The target is a bacterial inosose isomerase.

Target sequence: MAWIYCLNTSTIQPASLPDKIQIAAKAGYQAIELWFADIRNYQNTGGSLDDVVKMLQDAGLQVPSMIALHGWMDAHGDAYVRAMEECKELLALAAKLGCKRVVASPSMRLEAAPLDVDDTARRFSELLKIGREVGALPMMEFLGFSPKVSRVDQAWEIVKRTGDPEAAIVLDPFHLWRGGSSLNDVPDLTGERIGILHFNDVPAGVPREFAGDEVRVMPGDGHLPLKELIAEIKRRGYEGVISLELFNRTYWQQDPYEVARIGLEKMRAVVEG

Starting binder sequence: NEMEDLDFTEEVISEHLEDISEQIKKIKKLIKELKEVDDGDDDDKSGSGRERKIILRKIRKALAKIAIAIEWIKRLLR

Modelled complex:
């Protein structure tokens, strides 16, 4: 019964990091989901990581997730060593911000080899081991436009194959729709294995095969079966972080406080209404 | 050792740019084929319509691959 409403900073991407934090708190969100670029861009202006910790504490915001780890799924040889070193640095950075979960992106190659679940689970197990050492754990993401890991059942099979009870997935209605999967494809997925719910909607009539992140609209403004999704994950035991994750250029041209305020209102209407 | 000079992000972006270039070449060839089908002097018949549909489907697939590659470049630059 205790949903944690979270603002993903992509929703108001043009705002500065201090403004994103202040806006999330003022609009009434309990949490903020950060991109690593938010930190890097702030540091490029002369800000420090200690400044970010202080701003988050002053705003009273949790950081339930950061986005994202790359390279771990596809790299080989020396490139794999370097990718895993970078993943460790990012996991450690998340831990310093009090963030205990980091999104692990699937392959982003257009011409990827078919998914090898055993190899991928082994690699994800290595990420989990690294995460325990530094204080933040990866979550397996599927991306509906990925040629390799586009479906929830693929992400869940990777997680199951690790044999690790702390392994979890990212759930996202856009990626469910874009990749053509549903919770019916994972009848054994329980709520504790959902690390975060990203939340969004898609207008009717968008051709699926061309749909990217920019088509996402506020929950309730599209046609995705969001109330059914909420009811089903609650039945499975998930009542946790729900993060508004949009990349809509129209919203980026508007007052970011109003975007965040309306977004929370629309999430509550779908989830609680 | 030249591979050690590129990080993962730069390597993947470069691969996507090459993929986009190849899909554009495919689309250009398919547009020429489409014009040849359309310039046929007796092609109100169902055979010409099938060829046109096949070519358009191939163009659509190539465009979808470009859209995906662009989406991933944007995500990597985020």
């Amino acid at each position: 019964m205790a949903w944690i409403y979270c603002l993903n900073t992509s929703t108001i991407q043009p705002a500065s990091l201090p403004d994103k934090i202040q806006i999330a708190a003022k609009a009434g969100y309990q949490a903020i989901e950060l991109w690593f670029a938010d930190i890097r861009n702030y540091q490029n202006t002369g800000g420090s990581l200690d400044d970010v910790v202080k701003m988050l504490q002053d705003a009273g915001l949790q950081v339930p997730s950061m986005i994202a780890l790359h390279g771990w799924m596809d790299a080989h040889g020396d490139a794999y060593v370097r990718a895993m070193e970078e993943c460790k640095e990012l996991l450690a950075l998340a831990a310093k911000l009090g963030c205990k979960r980091v999104v692990a992106s699937p392959s982003m190659r257009l011409e990827a080899a078919p998914l090898d679940v055993d190899d991928t689970a082994r690699r994800f197990s290595e990420l989990l081991k690294i995460g325990r050492e530094v204080g933040a754990l990866p979550m397996m993401e599927f991306l509906g436009f990925s040629p390799k890991v586009s479906r929830v059942d693929q992400a869940w099979e990777i997680v199951k194959r690790t044999g690790d009870p702390e392994a979890a997935i990212v759930l996202d209605p856009f990626h469910l729709w874009r990749g053509g999967s549903s919770l019916n494809d994972v009848p054994d997925l329980t709520g504790e294995r959902i690390g975060i719910l990203h939340f969004n909607d898609v207008p009717a009539g968008v051709p699926r095969e061309f749909a990217g992140d920019e088509v996402r609209v506020m929950p309730g403004d599209g046609h995705l079966p969001l109330k059914e999704l909420i009811a089903e994950i609650k039945r499975r035991g998930y009542e946790g972080v729900i993060s508004l994750e949009l990349f809509n250029r129209t919203y980026w041209q508007q007052d970011p406080y109003e975007v965040a305020r309306i977004g929370l209102e629309k999430m509550r209407a779908v989830v609680e209404g | 050792n030249e591979m050690e000079d590129l990080d993962f992000t730069e390597e993947v972006i470069s691969e996507h740019l090459e993929d986009i270039s190849e899909q554009i070449k495919k689309i250009k060839k398919l547009i020429k084929e489409l014009k040849e089908v359309d310039d046929g002097d007796d092609d109100d018949k169902s055979g010409s319509g099938r060829e046109r549909k096949i070519i358009l489907r191939k163009i659509r697939k190539a465009l979808a691959k470009i859209a995906i590659a662009i989406e991933w470049i944007k995500r990597l630059l985020r």

All structures and binding effects described here are computed predictions, not measurements.

The first variant combines E11L and I68T, and is expected to reduce affinity. In the starting binder, Glu11 has no steady contact with the target, while Ile68 rests against the target's Leu110. Threonine makes that greasy side chain smaller and more polar, which may weaken the packing. The variant has no reliable binding pose, so the starting design remains the baseline.

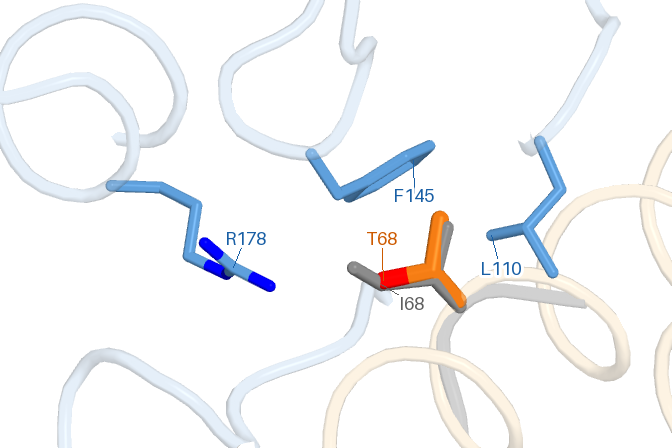
I68T beside the target's Leu110, Phe145 and Arg178, with the old side chain in gray, the new one in orange and target residues in blue. Throughout, dashed lines are the polar contacts of just the one model drawn; only those that persist from model to model count as bonds in the text.

With I68V and L76F, computed binding goes down. Valine trims the side chain that meets the target's Leu110, and phenylalanine puts a rigid ring where the binder's Leu76 fits against the target's His70 and Met108. Both are hydrophobic, so shape may be the problem, though the model cannot place this binder with confidence.

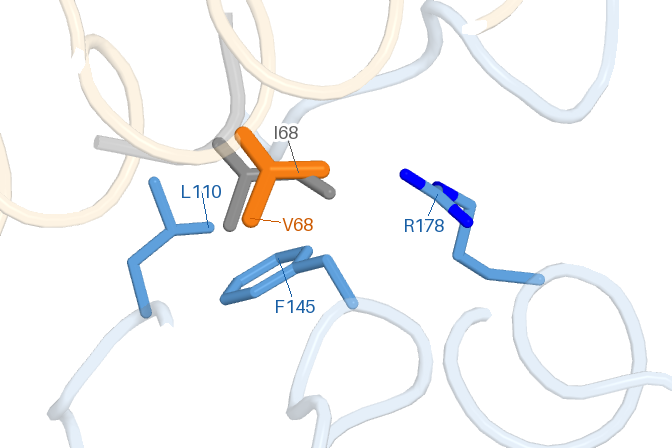
I68V near the target's Leu110, Phe145 and Arg178.

Pairing F8N with R75D is expected to reduce affinity. The binder's Phe8 lies against the target's His70 and Gly71, while its Arg75 runs along the target's Met108 and Leu143 and forms a salt bridge with Glu141. The substitutions remove the ring and reverse the charge, plausibly harming both sites. No dependable pose emerges.

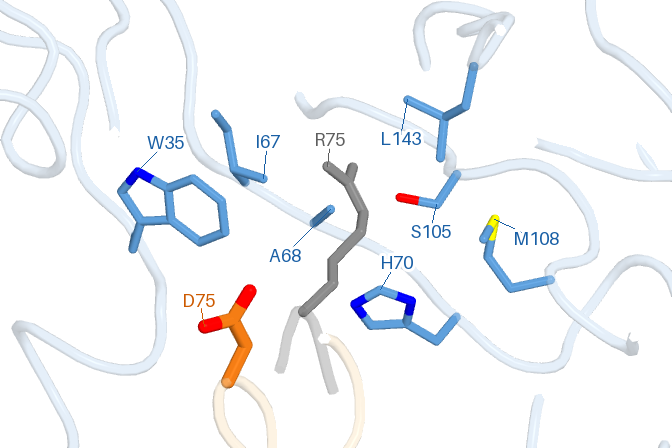
R75D among the target's Trp35, His70, Met108 and Leu143.

Next come F8L and I68F, and computed binding falls. Leucine gives up the flat ring that meets the target's His70 and Gly71, and phenylalanine adds bulk beside its Leu110. The pose is again uncertain, leaving it unclear which substitution matters more.

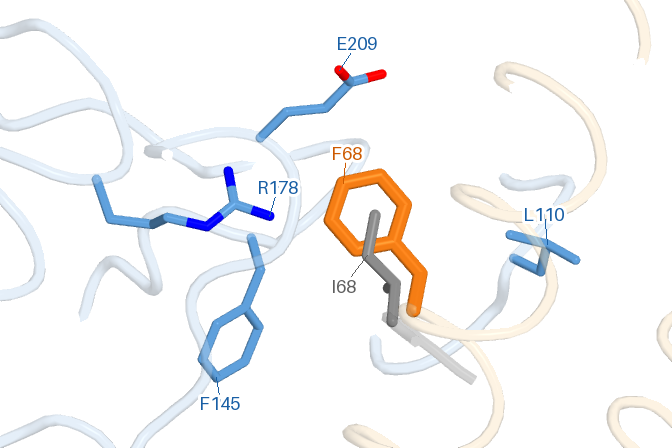
I68F with the target's Leu110, Phe145, Arg178 and Glu209.

E11K together with E71D lowers predicted affinity. The binder's Glu71 touches the target's Phe145 and Gly212 and hydrogen-bonds to the backbone of Asp213, despite sharing that residue's negative charge. Aspartate keeps the charge with less reach, possibly a poor trade. There is no trustworthy pose to test that idea or show what the binder's Lys11 does.

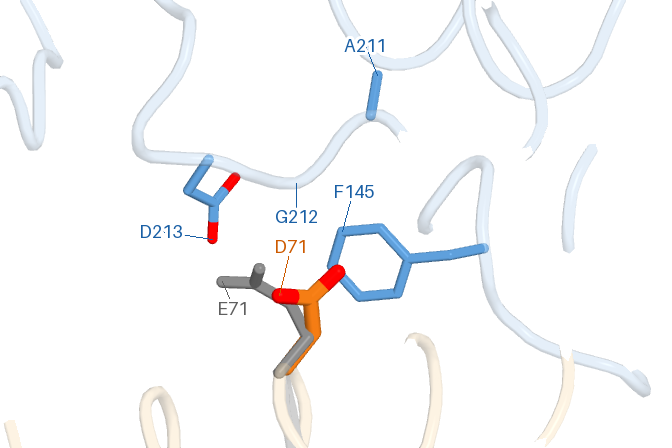
E71D next to the target's Phe145, Gly212 and Asp213.

Computed binding also goes down with E15Y and E71L. Tyrosine cannot keep the salt bridge between the binder's Glu15 and the target's Arg109. Leucine removes the negative charge near the target's Asp213, but is branched and cannot make the backbone hydrogen bond. The model settles on no clear placement.

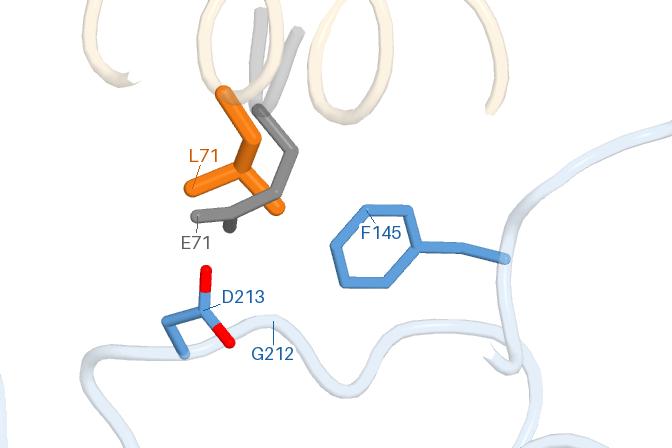
E71L beside the target's Phe145, Gly212 and Asp213.

A variant carrying L76N and R78F is expected to bind more weakly. Asparagine puts a polar group where leucine meets the target's His70 and Met108. Phenylalanine replaces the binder's flexible Arg78, which leans on the target's Trp35 and Phe247 and pairs with Asp213. Either could disturb the fit, and no convincing pose is found.

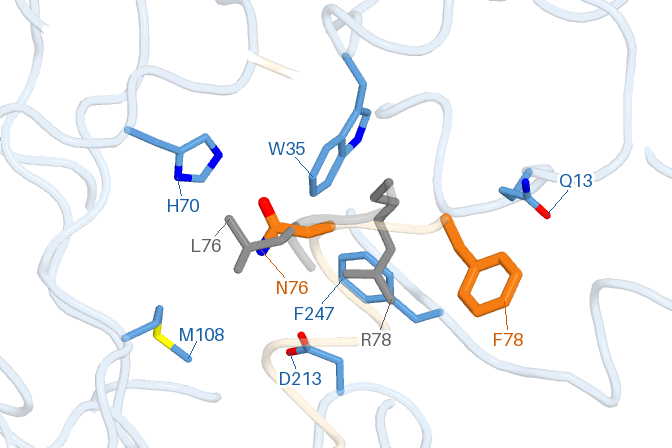
R78F and L76N with the target's Trp35, His70, Met108, Asp213 and Phe247.

H16L and E71S leave computed binding essentially unchanged. The binder's His16 hydrogen-bonds to the backbone of the target's Met108 and touches Arg109 and Leu110, whereas leucine only grazes Met108. Its Ser71 makes no steady contact.

The binder also shifts, losing contacts that include its Lys74 salt bridge to the target's Glu214, and gaining others, including one from its Glu11 to the target's Arg82. These may roughly cancel. The baseline stays as it is.

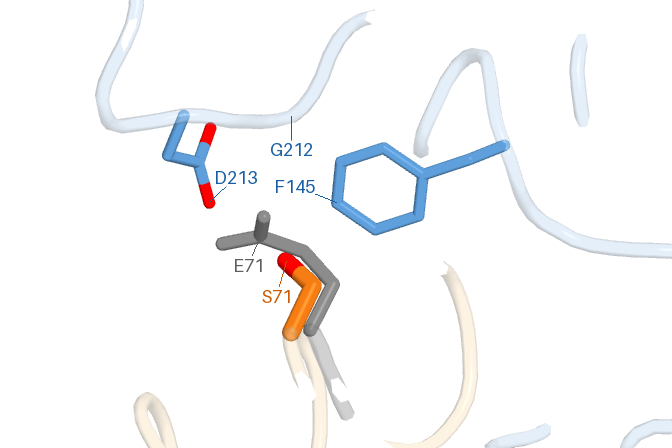
E71S near the target's Phe145, Gly212 and Asp213.

When L6Q accompanies E71D, predicted affinity drops. The binder's Leu6 sits in a loop with no lasting target contact, and the variant has no reliable pose. Both variants containing Asp71 have now lost ground, which casts suspicion on a short acid near the target's Asp213, although neither tests it alone.

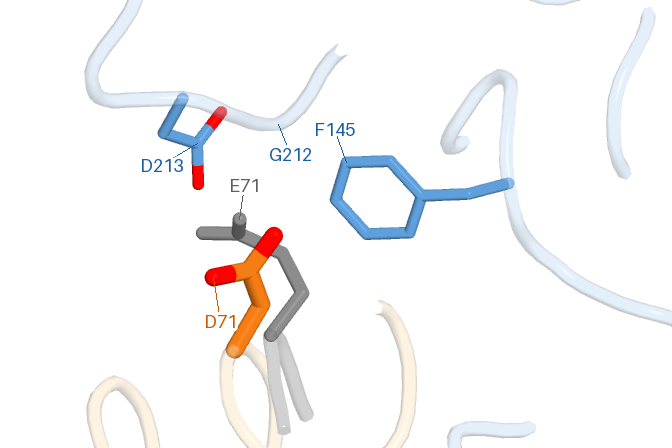
E71D with the target's Phe145, Gly212 and Asp213.

The combination of F8Y and H16N is expected to enhance affinity. The binder's Tyr8 keeps the ring against the target's His70 and Gly71, and its added hydroxyl allows a hydrogen bond to Asp74. The binder's Asn16 gives up histidine's packing but preserves the hydrogen bond to the target's Met108 backbone. Nearby, the binder's Val12 now settles onto the target's Met108 and Arg109.

The pair appears to add useful contacts while keeping the important old ones. Both substitutions enter the baseline.

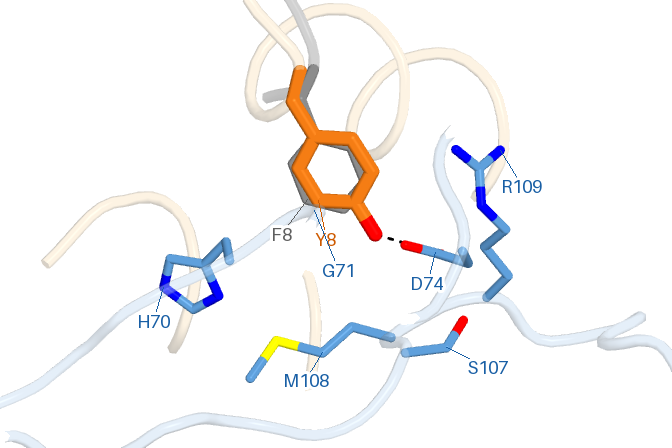
F8Y beside the target's His70, Gly71 and Asp74.

On this new baseline, V12S and R75Y send computed binding down. Serine loses valine's contact with the target's Met108 and Arg109. The binder's Tyr75 packs against the target's His70, Ser105, Met108 and Leu143 and hydrogen-bonds to Glu141, but cannot form the salt bridges that arginine makes here with Glu141 and Asp213. The binder's Tyr8 also loses its hold on the target's Asp74. Extra packing seems not to cover these losses.

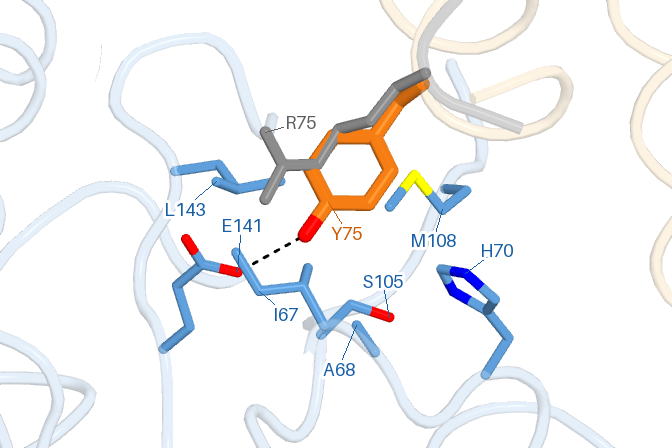
R75Y among the target's His70, Ser105, Met108, Glu141 and Leu143.

Y8H with R75Q is expected to reduce affinity sharply. The binder's His8 stays against the target's His70 and Gly71 and hydrogen-bonds to the Gly71 backbone, but no longer reaches Asp74. Its Gln75 retains only the contact with the target's Met108, losing both salt bridges and the packing on Leu143. Every replacement for Arg75 so far has come in a weaker predicted binder, suggesting that this acidic site prefers a long, positive side chain.

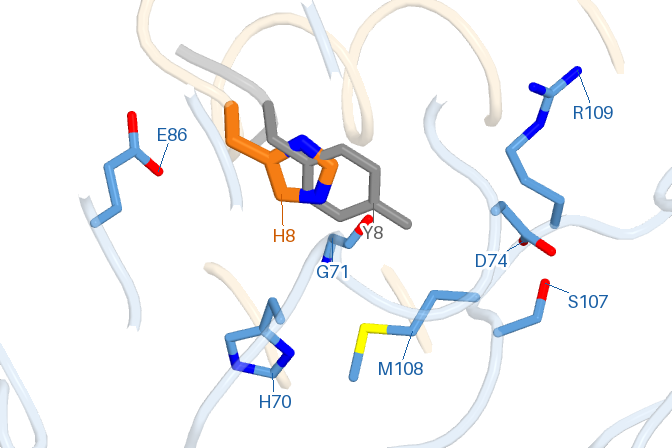
Y8H near the target's His70, Gly71 and Asp74.

With A67H and R78M, computed binding goes up. The binder's Ala67 hardly reaches the target's Phe210, while histidine is large enough to lie against it and Ala211. The binder's Met78 keeps arginine's contacts with the target's Trp35 and Phe247, offering a flexible, uncharged chain that may suit those rings.

The gain comes even though the binder's Arg75 loses its salt bridge to the target's Glu141 in this model. Both substitutions are carried forward, with their separate contributions unknown.

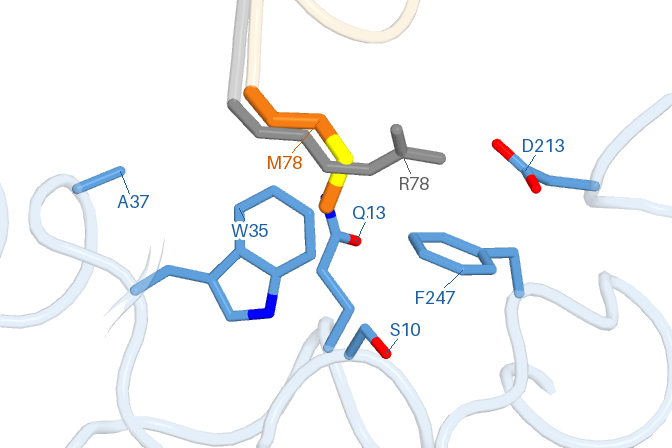
R78M with the target's Ser10, Trp35, Asp213 and Phe247.

E71A and W72L together are expected to enhance affinity. The binder's Ala71 keeps a contact with the target's Phe145 and sheds the negative charge beside Asp213, along with the backbone hydrogen bond. Its Trp72 spreads across the target's Met108, Arg109, Leu143, Phe145 and Ser146, whereas leucine touches just Met108 and Phe145.

Elsewhere, the binder's Asn16 and His67 gain hydrogen bonds to the target backbone at Leu110 and Phe210, respectively, though its Asp19 comes near the like-charged target Glu111. Smaller side chains may let the helices seat better. Charge removal is not a sufficient explanation, since the variants with leucine or serine at binder position 71 showed no gain. This pair joins the baseline.

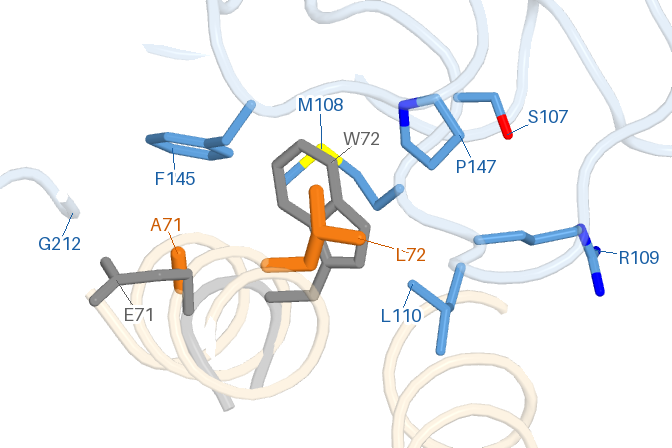
W72L and E71A beside the target's Met108, Arg109, Phe145 and Gly212.

Y8K and L72Y bring a large fall in computed binding. The binder's Lys8 only brushes the target's Gly71 and Glu86, giving up the ring packing and the hydrogen bond to Asp74. Its Tyr72 keeps the contacts with the target's Met108 and Phe145 and adds Arg109, but the binder's Val12 loses that same arginine, and its Asn16 loses the bond to the target's Leu110. Losing Tyr8 and restoring a bulky ring could both contribute. Neither substitution is kept.

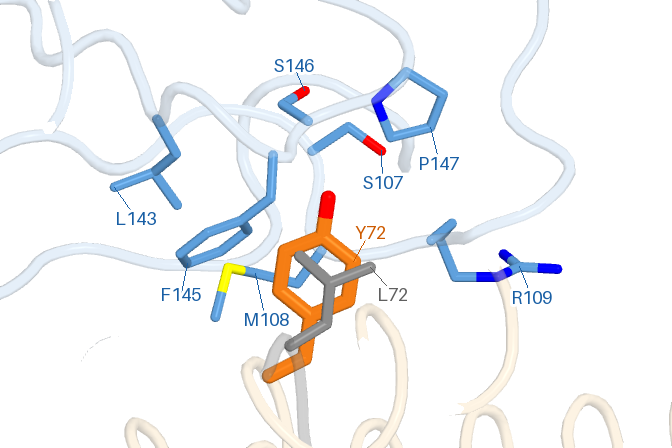
L72Y among the target's Met108, Arg109, Leu143 and Phe145.

The best design overall carries F8Y, H16N, A67H, E71A, W72L and R78M. It has a confidently modelled interface and is predicted to bind far better than the start.

Final binder sequence: NEMEDLDYTEEVISENLEDISEQIKKIKKLIKELKEVDDGDDDDKSGSGRERKIILRKIRKALAKIHIAIALIKRLLM

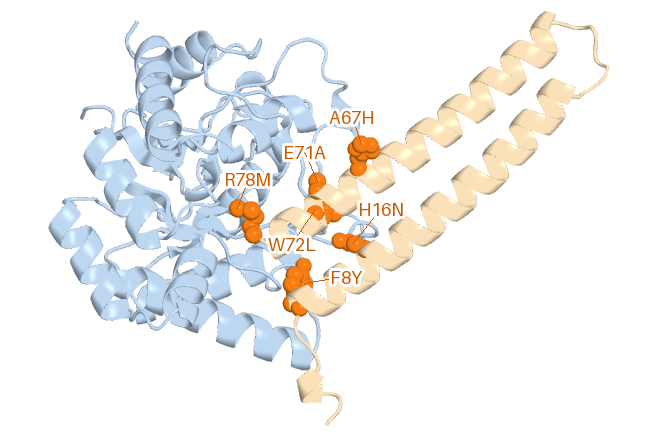
The final complex, with the target in pale blue, the binder in pale orange and side chains that differ from the start as orange spheres.

On the binder's first helix, the predictions favor tyrosine at position 8, lying against the target's His70 and Gly71 and bonding to Asp74. They also favor a small hydrophobic residue at 12 and asparagine at 16 to engage the target's Met108 to Leu110 loop, with the binder's Glu15 paired to the target's Arg109.

On the second helix, they favor moderately sized hydrophobic residues, Ile68, Leu72 and Leu76, against the target's Leu110, Phase145, Met108 and His70, with a small alanine at binder position 71. The binder's His67 covers the target's Phe210, and its terminal Met78 meets the target's Trp35 and Phe247. Positive side chains answer the target's acids: binder Arg60 pairs with Glu209, Lys74 with Glu214, and Arg75 with both Glu141 and Asp213 in the final model.

The predictions argue against losing the binder's Tyr8 or the charge at 75, putting aspartate at 71, or adding bulky rings at 68, 72 and 76. Because every substitution was tried with a partner, these preferences are best supported in the combinations shown.